A glutamate at the end of a helix stands out in the modelled binding site of a bacterial ASCH domain-containing protein: both the framework and the CDR3 loop of the starting nanobody meet it. All structures here, like all gains, losses and neutral effects, are computational estimates rather than measurements.

Target sequence: MDSKAKNYLERYLATLPQNVREQYRQFDAYHFCADKENADICAELVVKGEKKATAGLVWSYEAEAEPLPEICKLTVITDWNKTPQCIIETTAVEIKSFKDVDSAFALEEGEGDKTLDSWRSEHWKFFSAECEELNKEPSEEMPVVLERFKVVYLGV

Starting nanobody: EVQLVESGGGLVQAGGSLRLSCAASGFTFSDEDMGWYRQAPGKQRVVVASISSSGETLYSNSVKGRFTISRDNAKNTVYLQMNSLKPEDTAVYYCAKKKGVGSGGRRVAPDYWGQGTQVTVSS

Numbering is sequential along each chain, with no antibody scheme applied. The glutamate, target Glu64, contacts binder Tyr37, Val47, Lys98 and Val108. Each mutant carries one swap in the binder and is compared with the working design, the best so far.

## Mutant 1

Changing leucine 58 to tryptophan places predicted binding below that of the starting design. This CDR2 leucine rests against target Glu66. The mutant cannot be reliably positioned on the target, so its contacts offer no explanation.

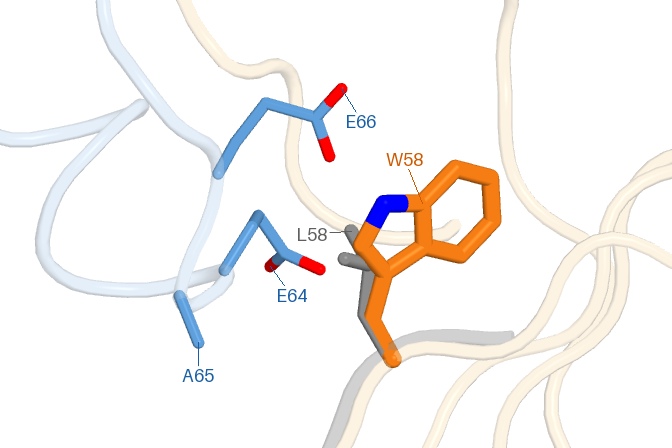
Leucine 58 (gray) to tryptophan (orange), overlaid on the earlier pose, with target Glu64, Ala65 and Glu66 in blue. Each close-up shows one of several predicted models, with close polar atoms joined by dashes; the discussion ignores those that don't recur across predictions.

## Mutant 2

Serine 54 to asparagine amounts to a downgrade in predicted binding. The CDR2 serine touches target Met1 and hydrogen-bonds to its backbone. A longer amide may fit poorly there, though no dependable pose is available to check this.

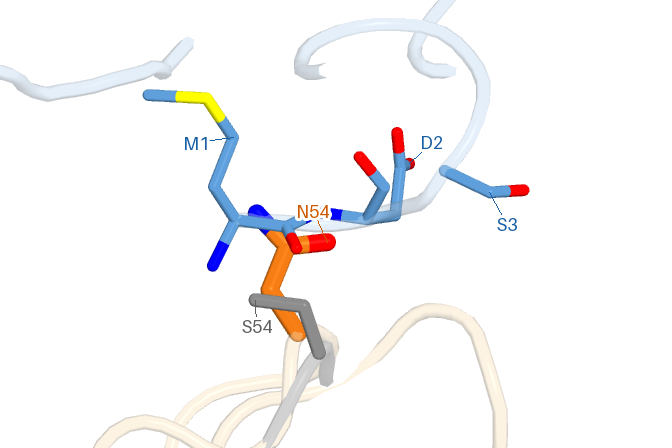
Serine 54 to asparagine, overlaid on the earlier pose, near target Met1, Asp2 and Ser3.

## Mutant 3

As a result of swapping glycine 100 to isoleucine, predicted affinity rises sharply, and this becomes the working design. The CDR3 glycine only grazes target His31, whereas isoleucine lies against target Tyr30. Nonpolar contact with this aromatic strand residue plausibly outweighs binder Val101 losing touch with His31.

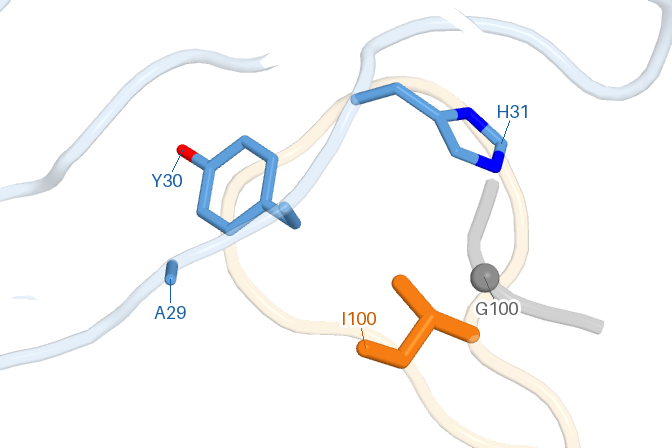
Glycine 100 to isoleucine, beside target Ala29, Tyr30 and His31.

## Mutant 4

In the model, arginine 106 to glutamine weakens the interface, so arginine stays. In CDR3 it forms salt bridges with target Asp28 and Glu66 and leans on Asp28 and Tyr30. Neutral glutamine keeps only the Tyr30 contact, suggesting that this acidic pair needs a positive partner.

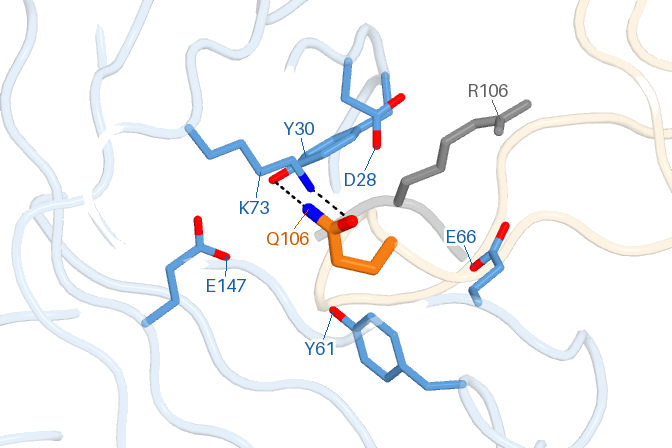
Arginine 106 to glutamine, among target Asp28, Tyr30 and Glu66.

## Mutant 5

For predicted binding, glycine 104 to asparagine is largely inconsequential and is not kept. This CDR3 position trades backbone hydrogen bonds with target Thr54 and Ala55 for packing against Tyr30 and Phe32. Among other rearrangements, binder Ile100 leaves Tyr30 and binder Lys99 pairs with target Glu133, so gains and losses may cancel.

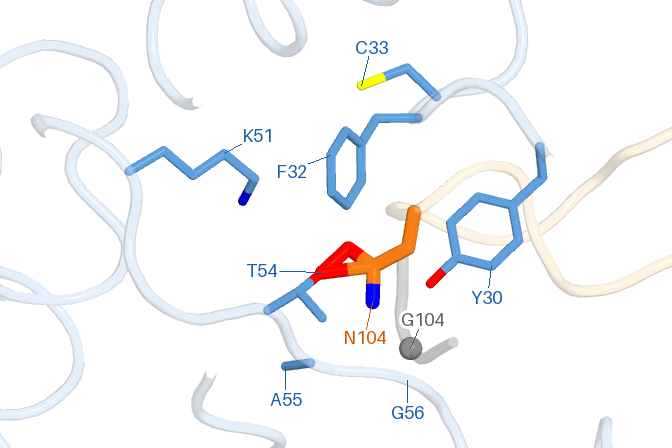
Glycine 104 to asparagine, overlaid in the new pose, near target Tyr30, Phe32, Thr54 and Ala55.

## Mutant 6

Introduced into the working design, glycine 105 to aspartate impairs modelled binding and is dropped. The CDR3 glycine skims target Tyr30 and Thr54; aspartate contacts Ala55 and Gly56 and hydrogen-bonds to Tyr61. These added contacts do not explain the decline, although partly burying a carboxylate on an acidic surface could be costly.

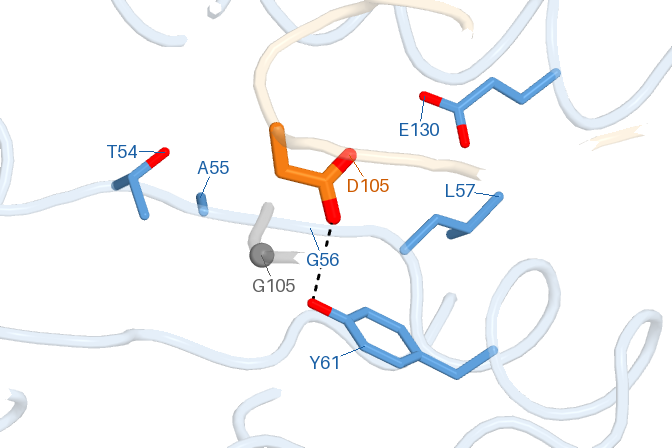
Glycine 105 to aspartate, overlaid in the new pose, near target Ala55, Gly56 and Tyr61.

## Mutant 7

Changing glycine 104 to histidine places predicted binding about level with the working design, which stands. Histidine preserves the backbone bonds to target Thr54 and Ala55, hydrogen-bonds to Glu111 and settles against His123 and Phe126. There appears to be room for a ring, but little reward for it.

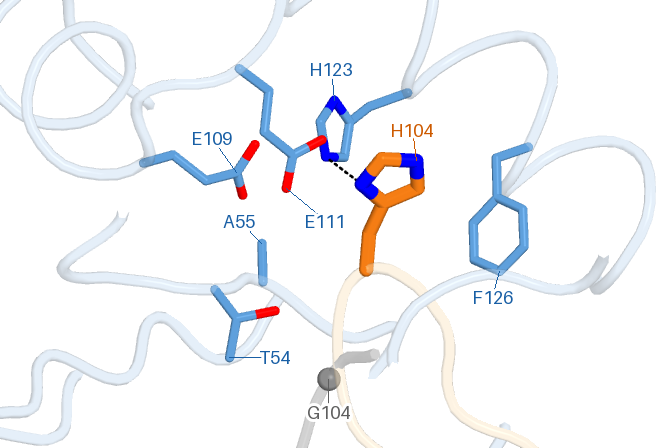
Glycine 104 to histidine, overlaid in the new pose, near target Glu111, His123 and Phe126.

## Mutant 8

Alanine 109 to lysine counts as an upgrade in computed binding and is carried forward. The CDR3 alanine scarcely reaches target Glu64, while lysine forms a salt bridge with Glu133 on a target helix. That pairing probably drives the gain, although other contacts also move: binder Ser50 meets target Ala65, and binder Lys98 loses its bridge to Glu64.

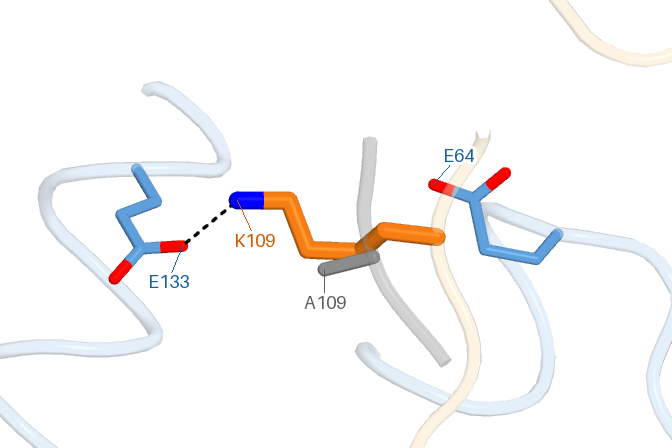
Alanine 109 to lysine, with target Glu64 and Glu133.

## Mutant 9

When lysine 98 is swapped to glutamate, predicted affinity falls steeply, and lysine is retained. At the base of CDR3, it hydrogen-bonds to the backbone of target Glu64 and pairs with Glu66. No trustworthy pose emerges for the mutant, but repulsion from these glutamates is a likely cause.

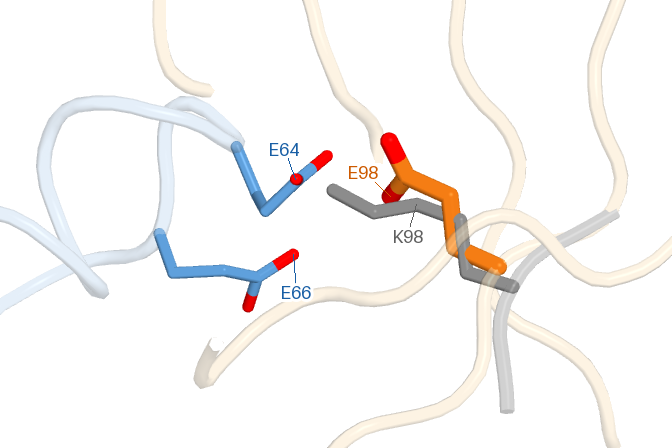
Lysine 98 to glutamate, overlaid on the earlier pose, near target Glu64 and Glu66.

## Mutant 10

The model indicates that lysine 109 to asparagine greatly weakens the interface, so lysine stays. The salt bridge to target Glu133 becomes a hydrogen bond, the nanobody shifts, and its CDR1 residue Asp31 loses target Met1 and Lys6. The charge may help hold the present orientation, in which case the repositioning adds to the cost of removing it.

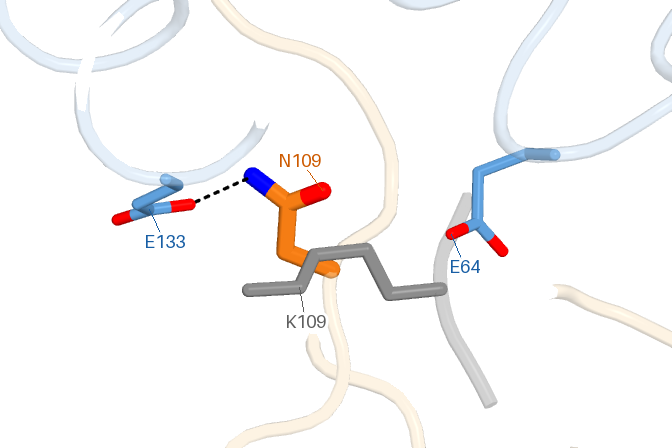
Lysine 109 to asparagine, with target Glu64 and Glu133.

## Mutant 11

For expected binding, serine 103 to threonine makes little difference and is set aside. Both hydroxyls hydrogen-bond from CDR3 to target Glu130, but threonine lacks serine's backbone bond to Cys33 and contact with Phe126. Gains elsewhere, including a bridge from binder Lys98 to target Glu64, may compensate.

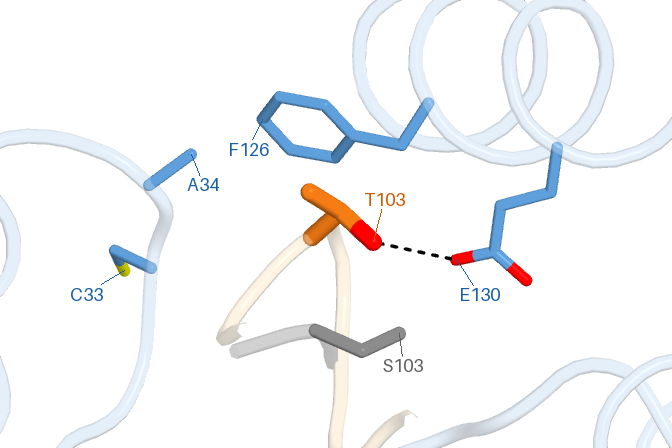
Serine 103 to threonine, near target Cys33, Phe126 and Glu130.

## Mutant 12

Placed in the working design, lysine 98 to arginine hardly alters predicted binding and is not adopted. Arginine keeps the bond to the target Glu64 backbone and the bridge to Glu66, while lying against both. Positive charge seems to matter more here than side-chain shape.

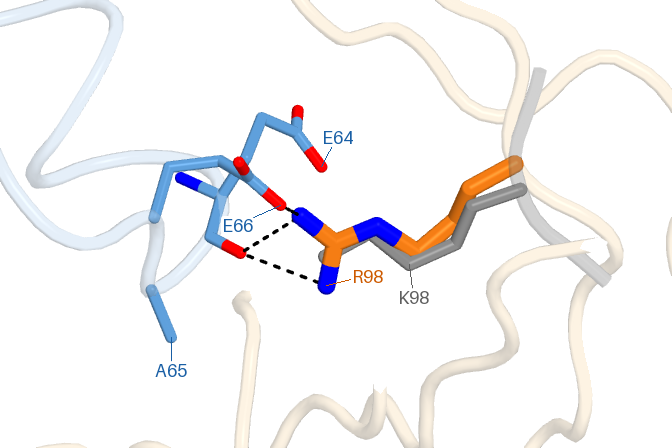
Lysine 98 to arginine, beside target Glu64, Ala65 and Glu66.

## Mutant 13

Leucine 58 to tryptophan, now made in the current working design, ranks roughly level with it in predicted binding and is not kept. Leucine contacts target Ala65 and Glu66, whereas tryptophan rests on Pro67 in the same loop. The contrast with mutant 1 suggests that this swap's effect depends on the surrounding interface.

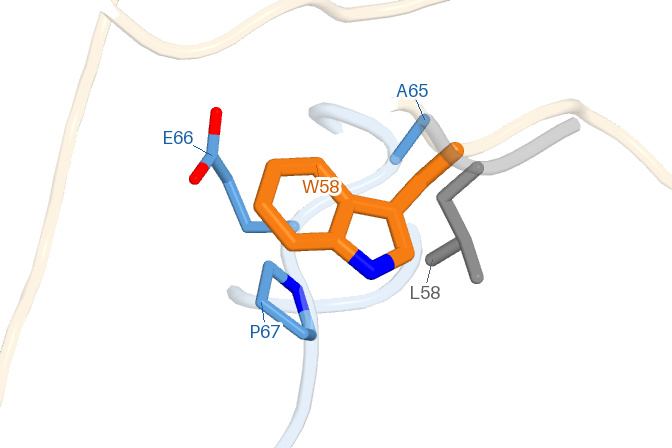
Leucine 58 to tryptophan, beside target Ala65, Glu66 and Pro67.

## Mutant 14

Arginine 106 to asparagine represents a downgrade in modelled binding and is discarded. The bridges to target Asp28 and Glu66 and the packing on Tyr30 disappear, and in a shifted pose asparagine bonds to target Glu130. Like glutamine, this neutral amide seems unable to replace the long, charged side chain.

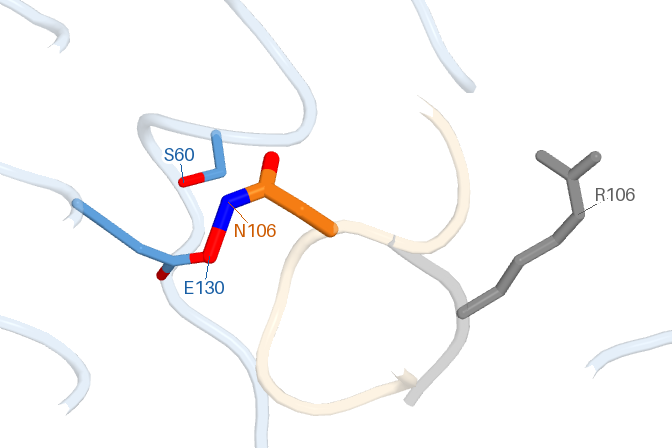
Arginine 106 to asparagine, overlaid in the new pose, near target Ser60 and Glu130.

## Mutant 15

With glycine 104 swapped to phenylalanine, predicted affinity is neither clearly gained nor lost, and glycine remains. The backbone bond to target Thr54 persists, and the ring lies against Glu122, His123 and Phe126. As with histidine, more contact brings no evident benefit.

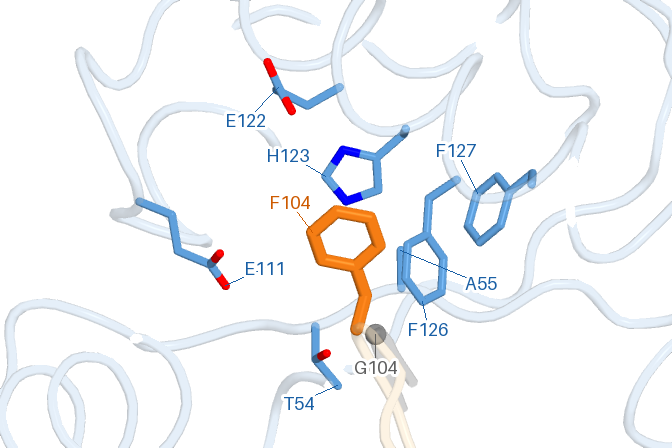
Glycine 104 to phenylalanine, near target Thr54, Glu122, His123 and Phe126.

## Mutant 16

According to the model, leucine 58 to glycine greatly strengthens the interface, giving a new working design. Packing against target Ala65 and Glu66 dwindles to a faint touch on Ala65. Elsewhere, binder Ser30, Ser53 and Glu56 gain contacts with target Lys6, Met1 and Gln26, respectively. Like charges also separate: binder Asp33 from target Glu66, and binder Arg106 from target Lys73. Glycine's small size or flexibility may let the loops settle more favorably.

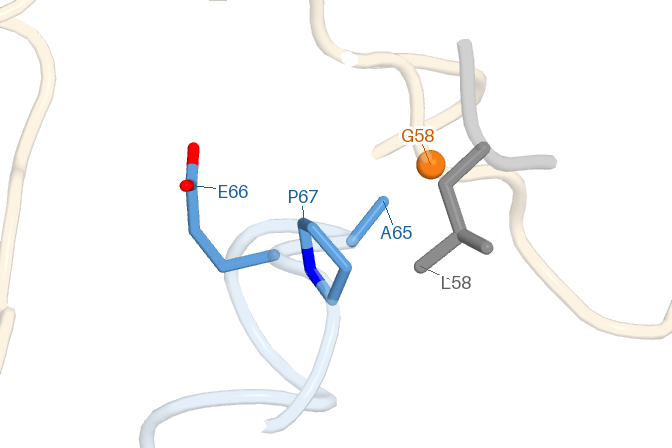
Leucine 58 to glycine, beside target Ala65, Glu66 and Pro67.

## Mutant 17

For computed binding, serine 103 to glycine is essentially neutral, and serine stays. Contacts with target Phe126 and Glu130 vanish while the backbone bond to Cys33 survives, implying that the side chain contributes little overall.

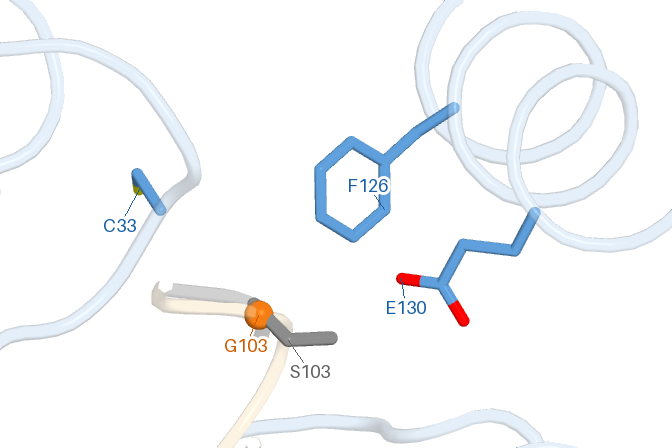
Serine 103 to glycine, near target Cys33, Phe126 and Glu130.

## Mutant 18

Swapped into the working design, threonine 57 to valine leaves predicted binding much the same and is not retained. Either CDR2 residue merely brushes target Pro67, so exchanging a hydroxyl for a methyl probably has little to act on.

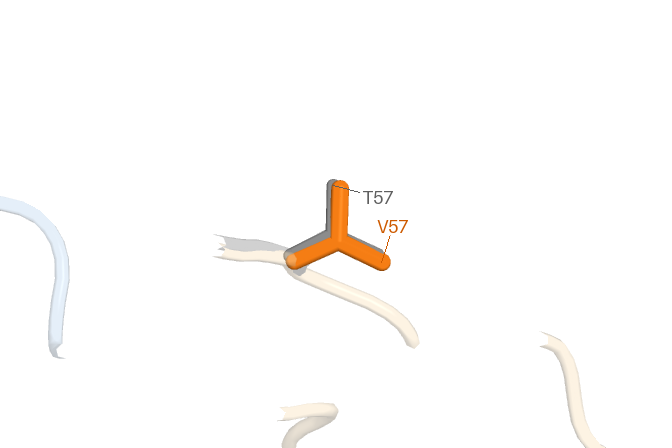
Threonine 57 to valine, with no target residue close enough to draw.

## The resulting design and its interface

The best design combines glycine 100 to isoleucine, alanine 109 to lysine and leucine 58 to glycine. Its interface is confidently modelled, and its predicted binding is far better than that of the start.

Final nanobody: EVQLVESGGGLVQAGGSLRLSCAASGFTFSDEDMGWYRQAPGKQRVVVASISSSGETGYSNSVKGRFTISRDNAKNTVYLQMNSLKPEDTAVYYCAKKKIVGSGGRRVKPDYWGQGTQVTVSS

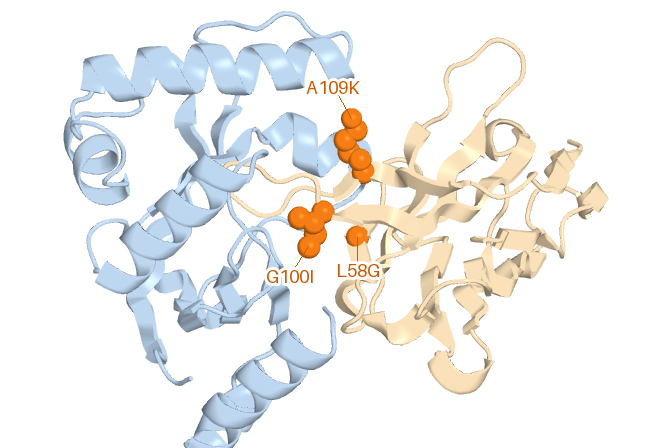
The whole final complex, with the target pale blue, the binder pale orange and the changed side chains as orange spheres.

The predictions favor a CDR3 that meets the target's acidic residues with positive charge: lysine or arginine at binder position 98 for target Glu64 and Glu66, arginine at 106 for Asp28 and Glu66, and lysine at 109 for Glu133. They also favor nonpolar isoleucine at 100, against target Tyr30 and His31, and glycine at 58 in CDR2. Binder Asp31, Tyr37, Val47 and Arg107 supply further modelled contacts but are untested.

Binder positions 57, 103 and 104 tolerate the swaps tried without clear benefit, even when contacts are added. The predictions disfavor acidic side chains at 98 and 105, neutral amides at 106 and 109, and asparagine at 54, while tryptophan at 58 is neutral at best.